User: This site sets a chemical problem: greasy patches lie among many charged side chains of both signs, so a binder must bury oily surface and still answer the charges. The target is the bacterial DUF7684 domain-containing protein, and the binder is an 82-residue minibinder.
Target sequence: MEYVHLPSGSTLPTISSEPRRIIVLIAQEVEARWQDKVSDWIVDSGCLYMMAWGEKCVTWDDSVDHAKLRRFEYGEVPDERFVMTTWHENEPLCEVFFHARLCAFHPTVPLPVLTIVDITSEPREEAIRALHLAEKSELLEDVPEDPRQLPFRERLRNLLGRK
Starting binder, our first reference: MEWVREVLKDLGLKELEIEEFEKSGNTFYRVRAKNENGREVIMLHFYDKRRKGRYLVVLVRDPETGKWFKMVFVSKFLRFFE
What kind of evidence do we have?

Expert: Every structure and binding effect we discuss is computed, not measured; whether any of these designs binds in reality is unknown. Each mutant is compared with the reference, and its edits are kept only if it is predicted to bind better.

User: Start with binder loop residue 50. Is R50W a neutral change as far as binding goes?

Expert: No, it's detrimental, by a plain margin in the prediction. In the reference, binder R50 packs on target E135 and its side chain H-bonds to that residue's backbone, though target R101, also positive, is close. The model finds no settled position for W50. Tryptophan is bulky and uncharged, so it probably can't replace an arginine beside an acid. The reference stays.

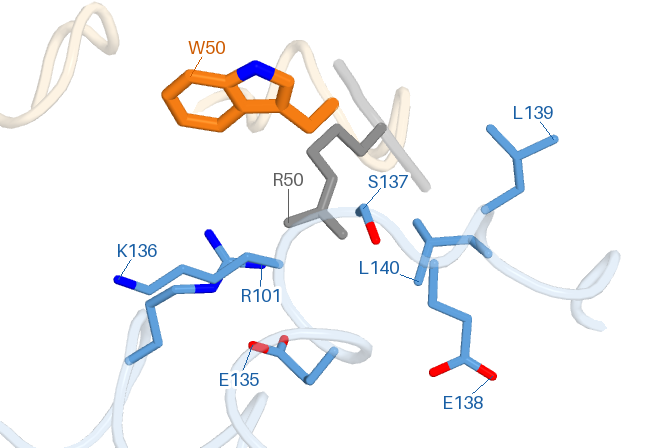
R50W close-up, with the old side chain gray, the new one orange and target residues blue, including R101, E135 and E138. These views use one predicted model apiece and draw its polar contacts as dashes; the text counts only contacts that most of the models share.

User: Next, strand 5 of the binder. If we make S75A, do we lose affinity?

Expert: Yes, predicted affinity falls, plainly. Yet S75 has no steady contact with the target, and A75 has no reliable modelled placement. The edit removes a small polar hydroxyl, but the contacts don't show why that matters here. The reference is unchanged.

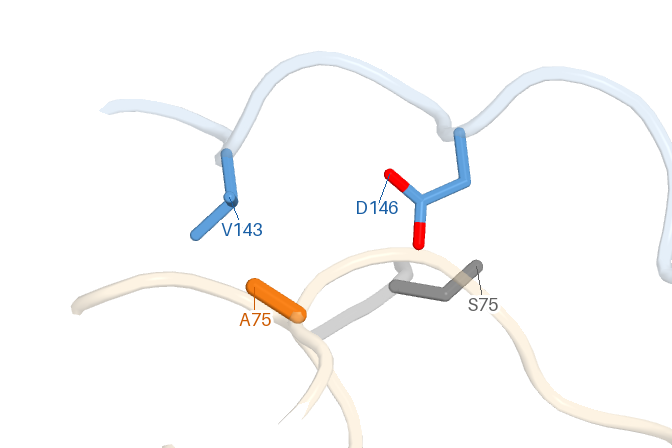
S75A close-up, the mutant laid onto the earlier design's pose, with target residues V143 and D146.

User: Now helix 1. Compare the D10N mutant with the reference: which binds the target more tightly?

Expert: The reference does, in the prediction, by a plain margin. Its D10 forms salt bridges with target R153 and R157. Asparagine is similar in size but has no charge, so the likely cost is the loss of those ionic pairs; the model gives N10 no dependable pose. We keep D10.

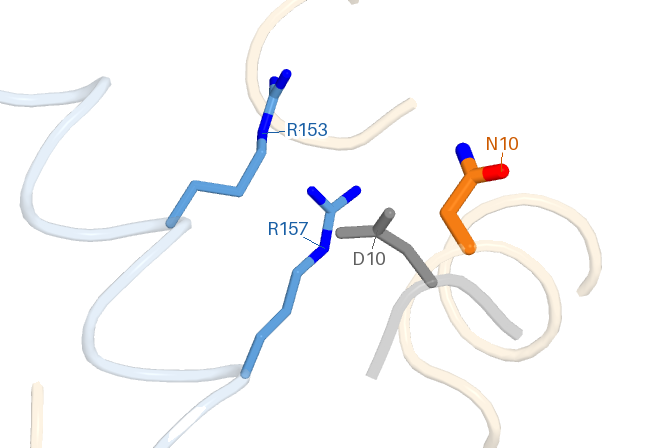
D10N close-up, with target residues R153 and R157.

User: Two edits together: G53R in strand 4 and R79P in a loop near the end of the chain. Is the pair neutral?

Expert: No, it's detrimental, with plainly weaker predicted binding. Neither G53 nor R79 touches the target steadily, and neither replacement is placed with confidence. One possibility is that swapping a flexible glycine and introducing a rigid proline disturbs the binder itself, but the contacts can't confirm that or separate the two edits. Neither is carried forward.

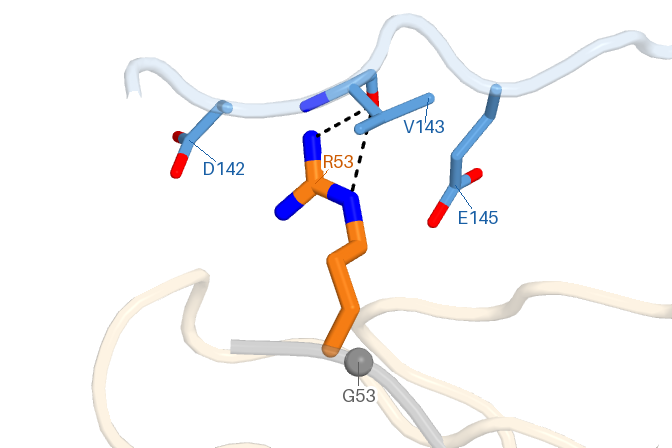
G53R close-up, with target residues D142, V143 and E145.

User: Back to strand 5. If we make K70Q, do we lose affinity?

Expert: No, we gain it, and the predicted gain is large. K70 has only a marginal contact with target T86. Q70 H-bonds to target Y49 and packs on it. A neutral, polar side chain probably suits the tyrosine better than a lysine that has no acid to pair with. K70Q is kept, and this mutant becomes the reference.

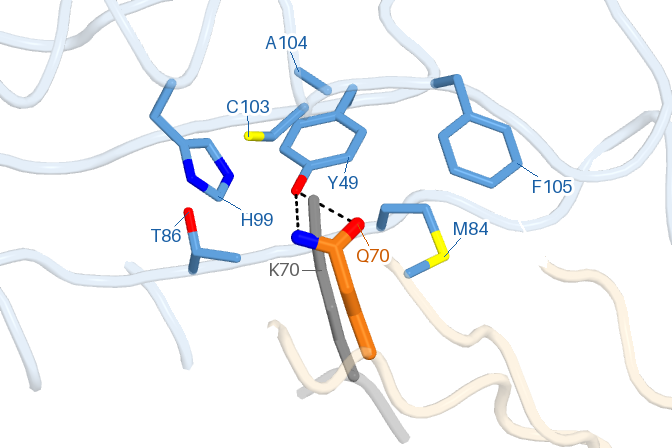
K70Q close-up, with target residues including Y49, T86 and H99.

User: With Q70 in place, compare the R51N mutant with the reference: which is the tighter binder?

Expert: The reference, by a large predicted margin. Its R51, in the same loop as R50, forms a salt bridge with target E95, packs on F98 and L140, and H-bonds to the backbone of E141. N51 has no settled pose. Asparagine is shorter and uncharged, so it can't form that salt bridge, which likely explains much of the loss. R51 stays.

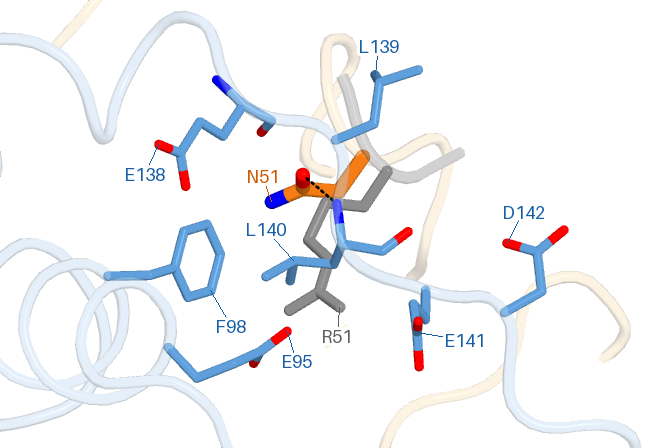
R51N close-up, with target residues including E95, F98, L140 and E141.

User: Is L59A, in strand 4, a neutral change?

Expert: No, it's detrimental; predicted binding is plainly weaker. L59 packs on target F105 and P107, while A59 keeps only F105. The smaller side chain probably leaves part of this greasy surface uncovered. A salt bridge between binder R61 and target E76 also disappears from the model. L59 remains in the reference.

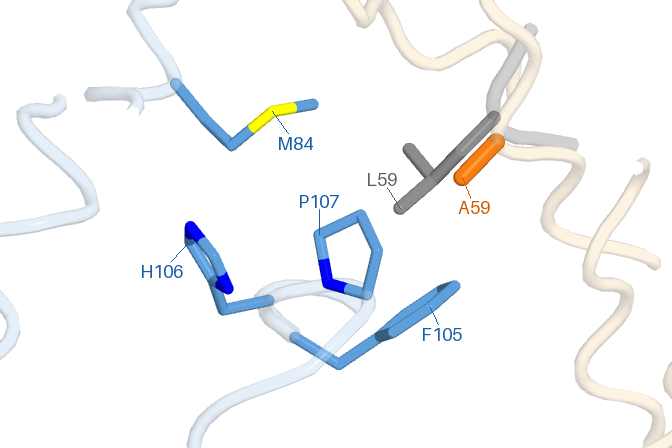
L59A close-up, with target residues M84, F105, H106 and P107.

User: Return to position 50 with a polar replacement. If we make R50Q, do we lose affinity?

Expert: Yes, predicted affinity falls a long way. In the current reference, R50's side chain H-bonds to the backbone of target K136, S137 and E138, and it packs on S137 and L139. Q50 only packs on K136. Glutamine is polar but shorter and neutral, so it probably can't replace the arginine's reach and charge. R50 stays.

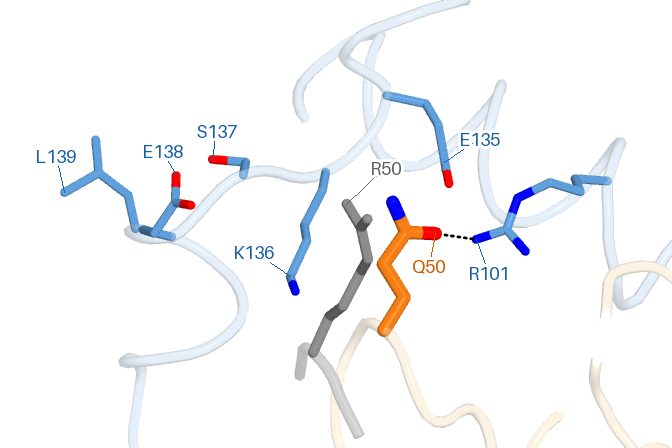
R50Q close-up, with target residues including E135, K136, S137 and E138.

User: Now a pair: L11H in helix 1 and S24E in a loop. Compare that mutant with the reference: which binds more tightly?

Expert: The mutant, by a plain predicted margin. H11 keeps L11's packing on target L156, R157 and L160, and adds contact with R153, including an H-bond to its backbone. S24 makes only marginal contact with R101, whereas E24 packs on R101 and L102. An acid near that arginine is plausibly favorable, but the edits came together, so neither can claim the gain. Both are carried into the new reference.

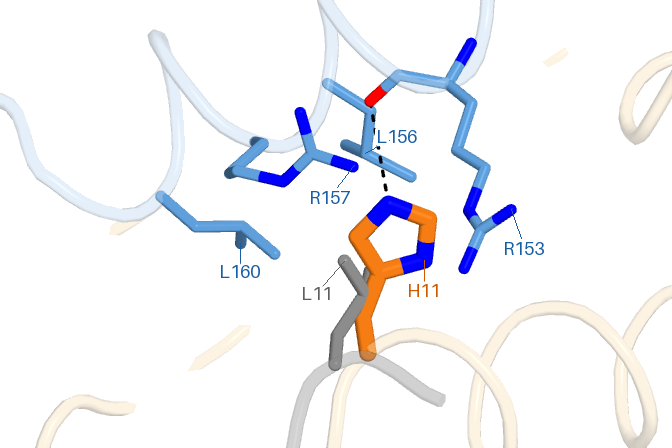
L11H close-up, with target residues R153, L156, R157 and L160.

User: Take two loop positions in that design, E24L and K76D. Is the pair neutral?

Expert: No, it's detrimental, with plainly weaker predicted binding. L24 still packs on R101 and L102, though without glutamate's charge. K76 packs on target D142 and forms a salt bridge with it; D76 has no steady contact. Replacing a base with an acid beside D142 is a likely problem, but the pair doesn't isolate its effect. The reference keeps E24 and K76.

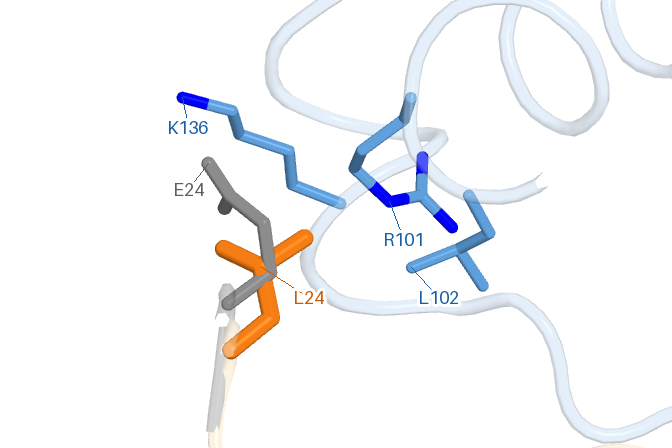
E24L close-up, with target residues R101, L102 and K136.

User: If we make H11N in helix 1 and W68F in strand 5, do we lose affinity?

Expert: Yes, there is a plain predicted loss. N11 still packs on L156 and L160 but loses its contacts with R153 and R157. F68 still packs on F82, M84 and P107 but loses W68's H-bond to target D79. Phenylalanine lacks tryptophan's polar N-H, a likely handicap beside that acid. The two effects can't be separated, and neither edit is kept.

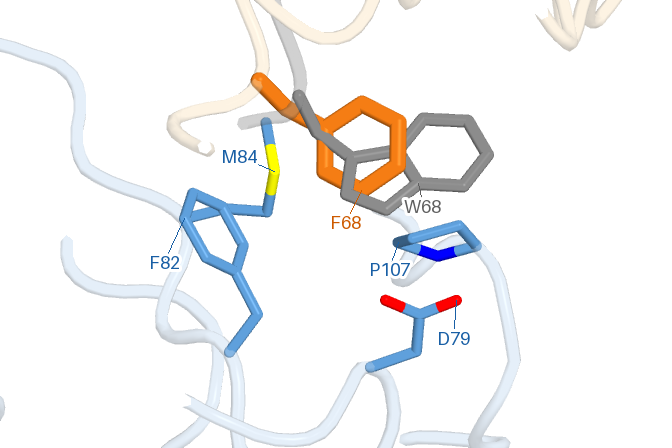
W68F close-up, with target residues D79, F82, M84 and P107.

User: Position 24 again, on its own this time. Compare the E24R mutant with the reference: which binds better?

Expert: The reference, by a large predicted margin. R24 H-bonds to the backbone of target R101 and packs on that residue, but loses E24's contact with L102 and comes close to target R21. Placing another positive charge among these arginines probably causes repulsion that the H-bond doesn't offset. E24 stays.

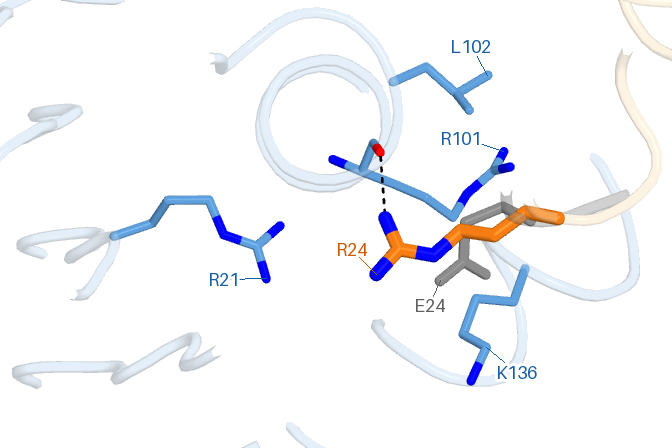
E24R close-up, with target residues R21, R101, L102 and K136.

User: Alanine was tried at 59; now go larger. Is L59W neutral?

Expert: No, it's detrimental, and the predicted drop is large. W59 keeps L59's packing on F105 and P107 and adds Y49 and M84, so the local contacts don't explain the result. Tryptophan's bulk may force adjustments elsewhere, but that is only an inference. L59 is retained.

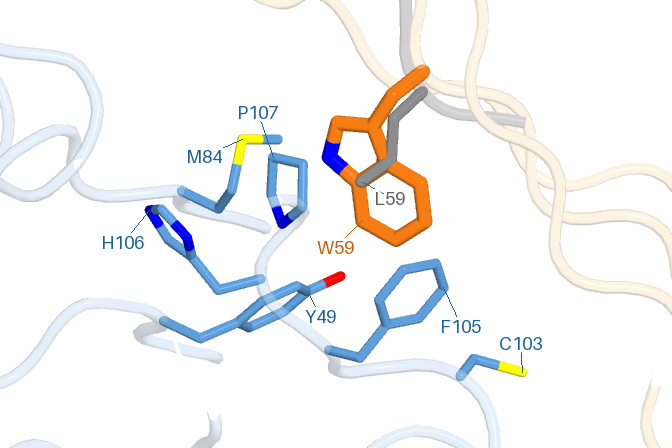
L59W close-up, with target residues including Y49, M84, F105 and P107.

User: If we make R61F in strand 4 together with W68F, do we lose affinity?

Expert: Yes, by a large predicted margin. R61 forms salt bridges with target E76 and D79, and W68 H-bonds to D79 as well as packing around it. Neither phenylalanine has a trustworthy pose. Phenylalanine can't form a salt bridge, so losing the charge at 61 probably hurts, but the shares of the two edits remain unknown. The reference keeps both residues.

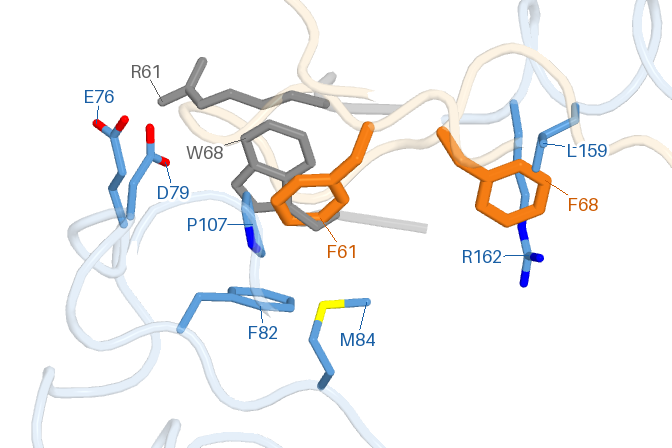
W68F and R61F close-up, the mutant laid onto the earlier design's pose, with target residues including E76, D79 and F82.

User: Another pair: V7F in helix 1 and K23H in strand 1. Compare the mutant with the reference: which is tighter?

Expert: The mutant, by a plain predicted margin. V7 packs on target F152; F7 packs on L156 and L160 instead. K23 sits near target R21, whereas H23 H-bonds to the backbone of R101 and packs on F105. More aromatic surface against greasy residues may help at both positions, but the pair leaves the credit undivided. Both edits enter the reference.

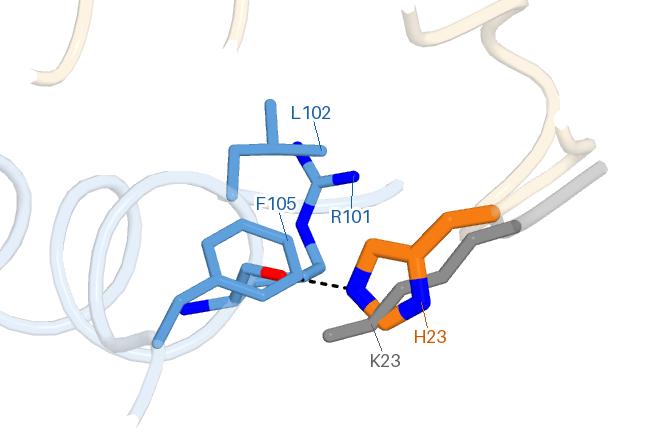
K23H close-up, with target residues R101, L102 and F105.

User: At position 51, is R51F a neutral change?

Expert: No, it's detrimental, with a large predicted loss. F51 keeps R51's packing on F98 and L140, but the salt bridge with E95 and a backbone-to-backbone H-bond with V143 are gone. Greasy contact alone is apparently not enough here; the positive charge likely matters too. R51 stays.

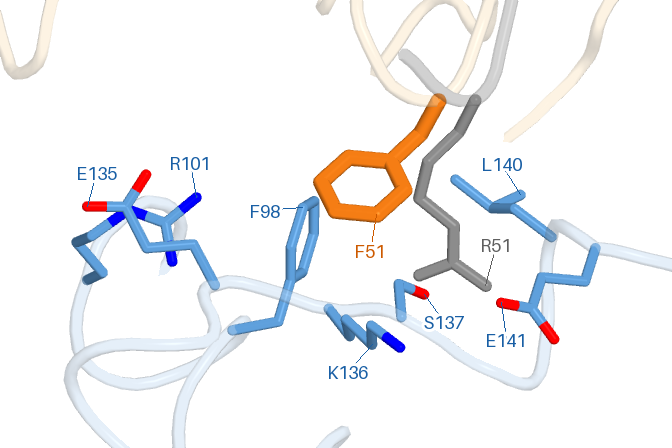
R51F close-up, with target residues including F98, L140 and E141.

User: If we make F28Y in strand 2 and K67R in strand 5, do we lose affinity?

Expert: No, predicted affinity is about the same. Y28 gains an H-bond to the backbone of target L102 but loses packing on that residue, while keeping F105. R67 still packs on F82 and adds a salt bridge with D65, but lies close to target K68. These gains and losses may roughly cancel. With no clear improvement, neither edit is carried forward.

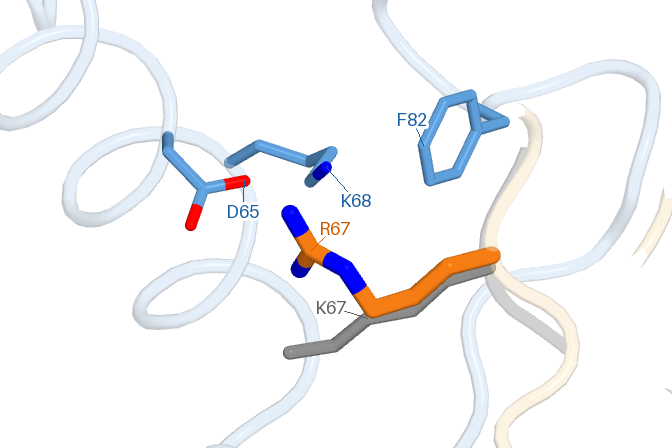
K67R close-up, with target residues D65, K68 and F82.

User: Which design is the overall best, and what does this target want from a binder?

Expert: The best is the reference carrying K70Q, L11H, S24E, V7F and K23H, predicted to bind far better than the start.
Final sequence: MEWVREFLKDHGLKELEIEEFEHEGNTFYRVRAKNENGREVIMLHFYDKRRKGRYLVVLVRDPETGKWFQMVFVSKFLRFFE

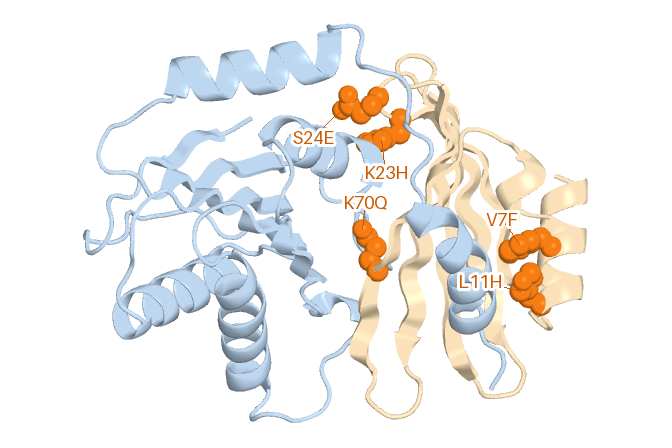
The whole final complex, target pale blue and binder pale orange, with the side chains that differ from the start as orange spheres.

The predictions favor a greasy core ringed by matched charges. F7, L13, V58, V60 and F73 cover the target's F152, L156, L159 and L160 region, while F28, L44 and L59 cover F105 and its neighbors. At 59, leucine is favored over both smaller alanine and larger tryptophan.

Positions 50 and 51 want arginine: every replacement tried is predicted to be worse, whether polar or aromatic. Position 70 favors a neutral, polar glutamine that can H-bond to Y49. Position 24 favors an acid near R101 and clearly disfavors arginine; leucine also fared worse, but only alongside K76D. At position 10, the one replacement tried, in the starting design, favors keeping aspartate.

Some lessons are less certain. R61 and W68 both engage D79, but W68F was tried only in pairs, as was R61F. Phenylalanine at 7 and histidines at 11 and 23 belong to improved designs, though their separate contributions are unknown.

Avoid stripping charge from the arginines that meet the target's acids, adding positive charge near R101, or judging an edit by contact alone: L59W gains contacts and is still predicted to bind far worse.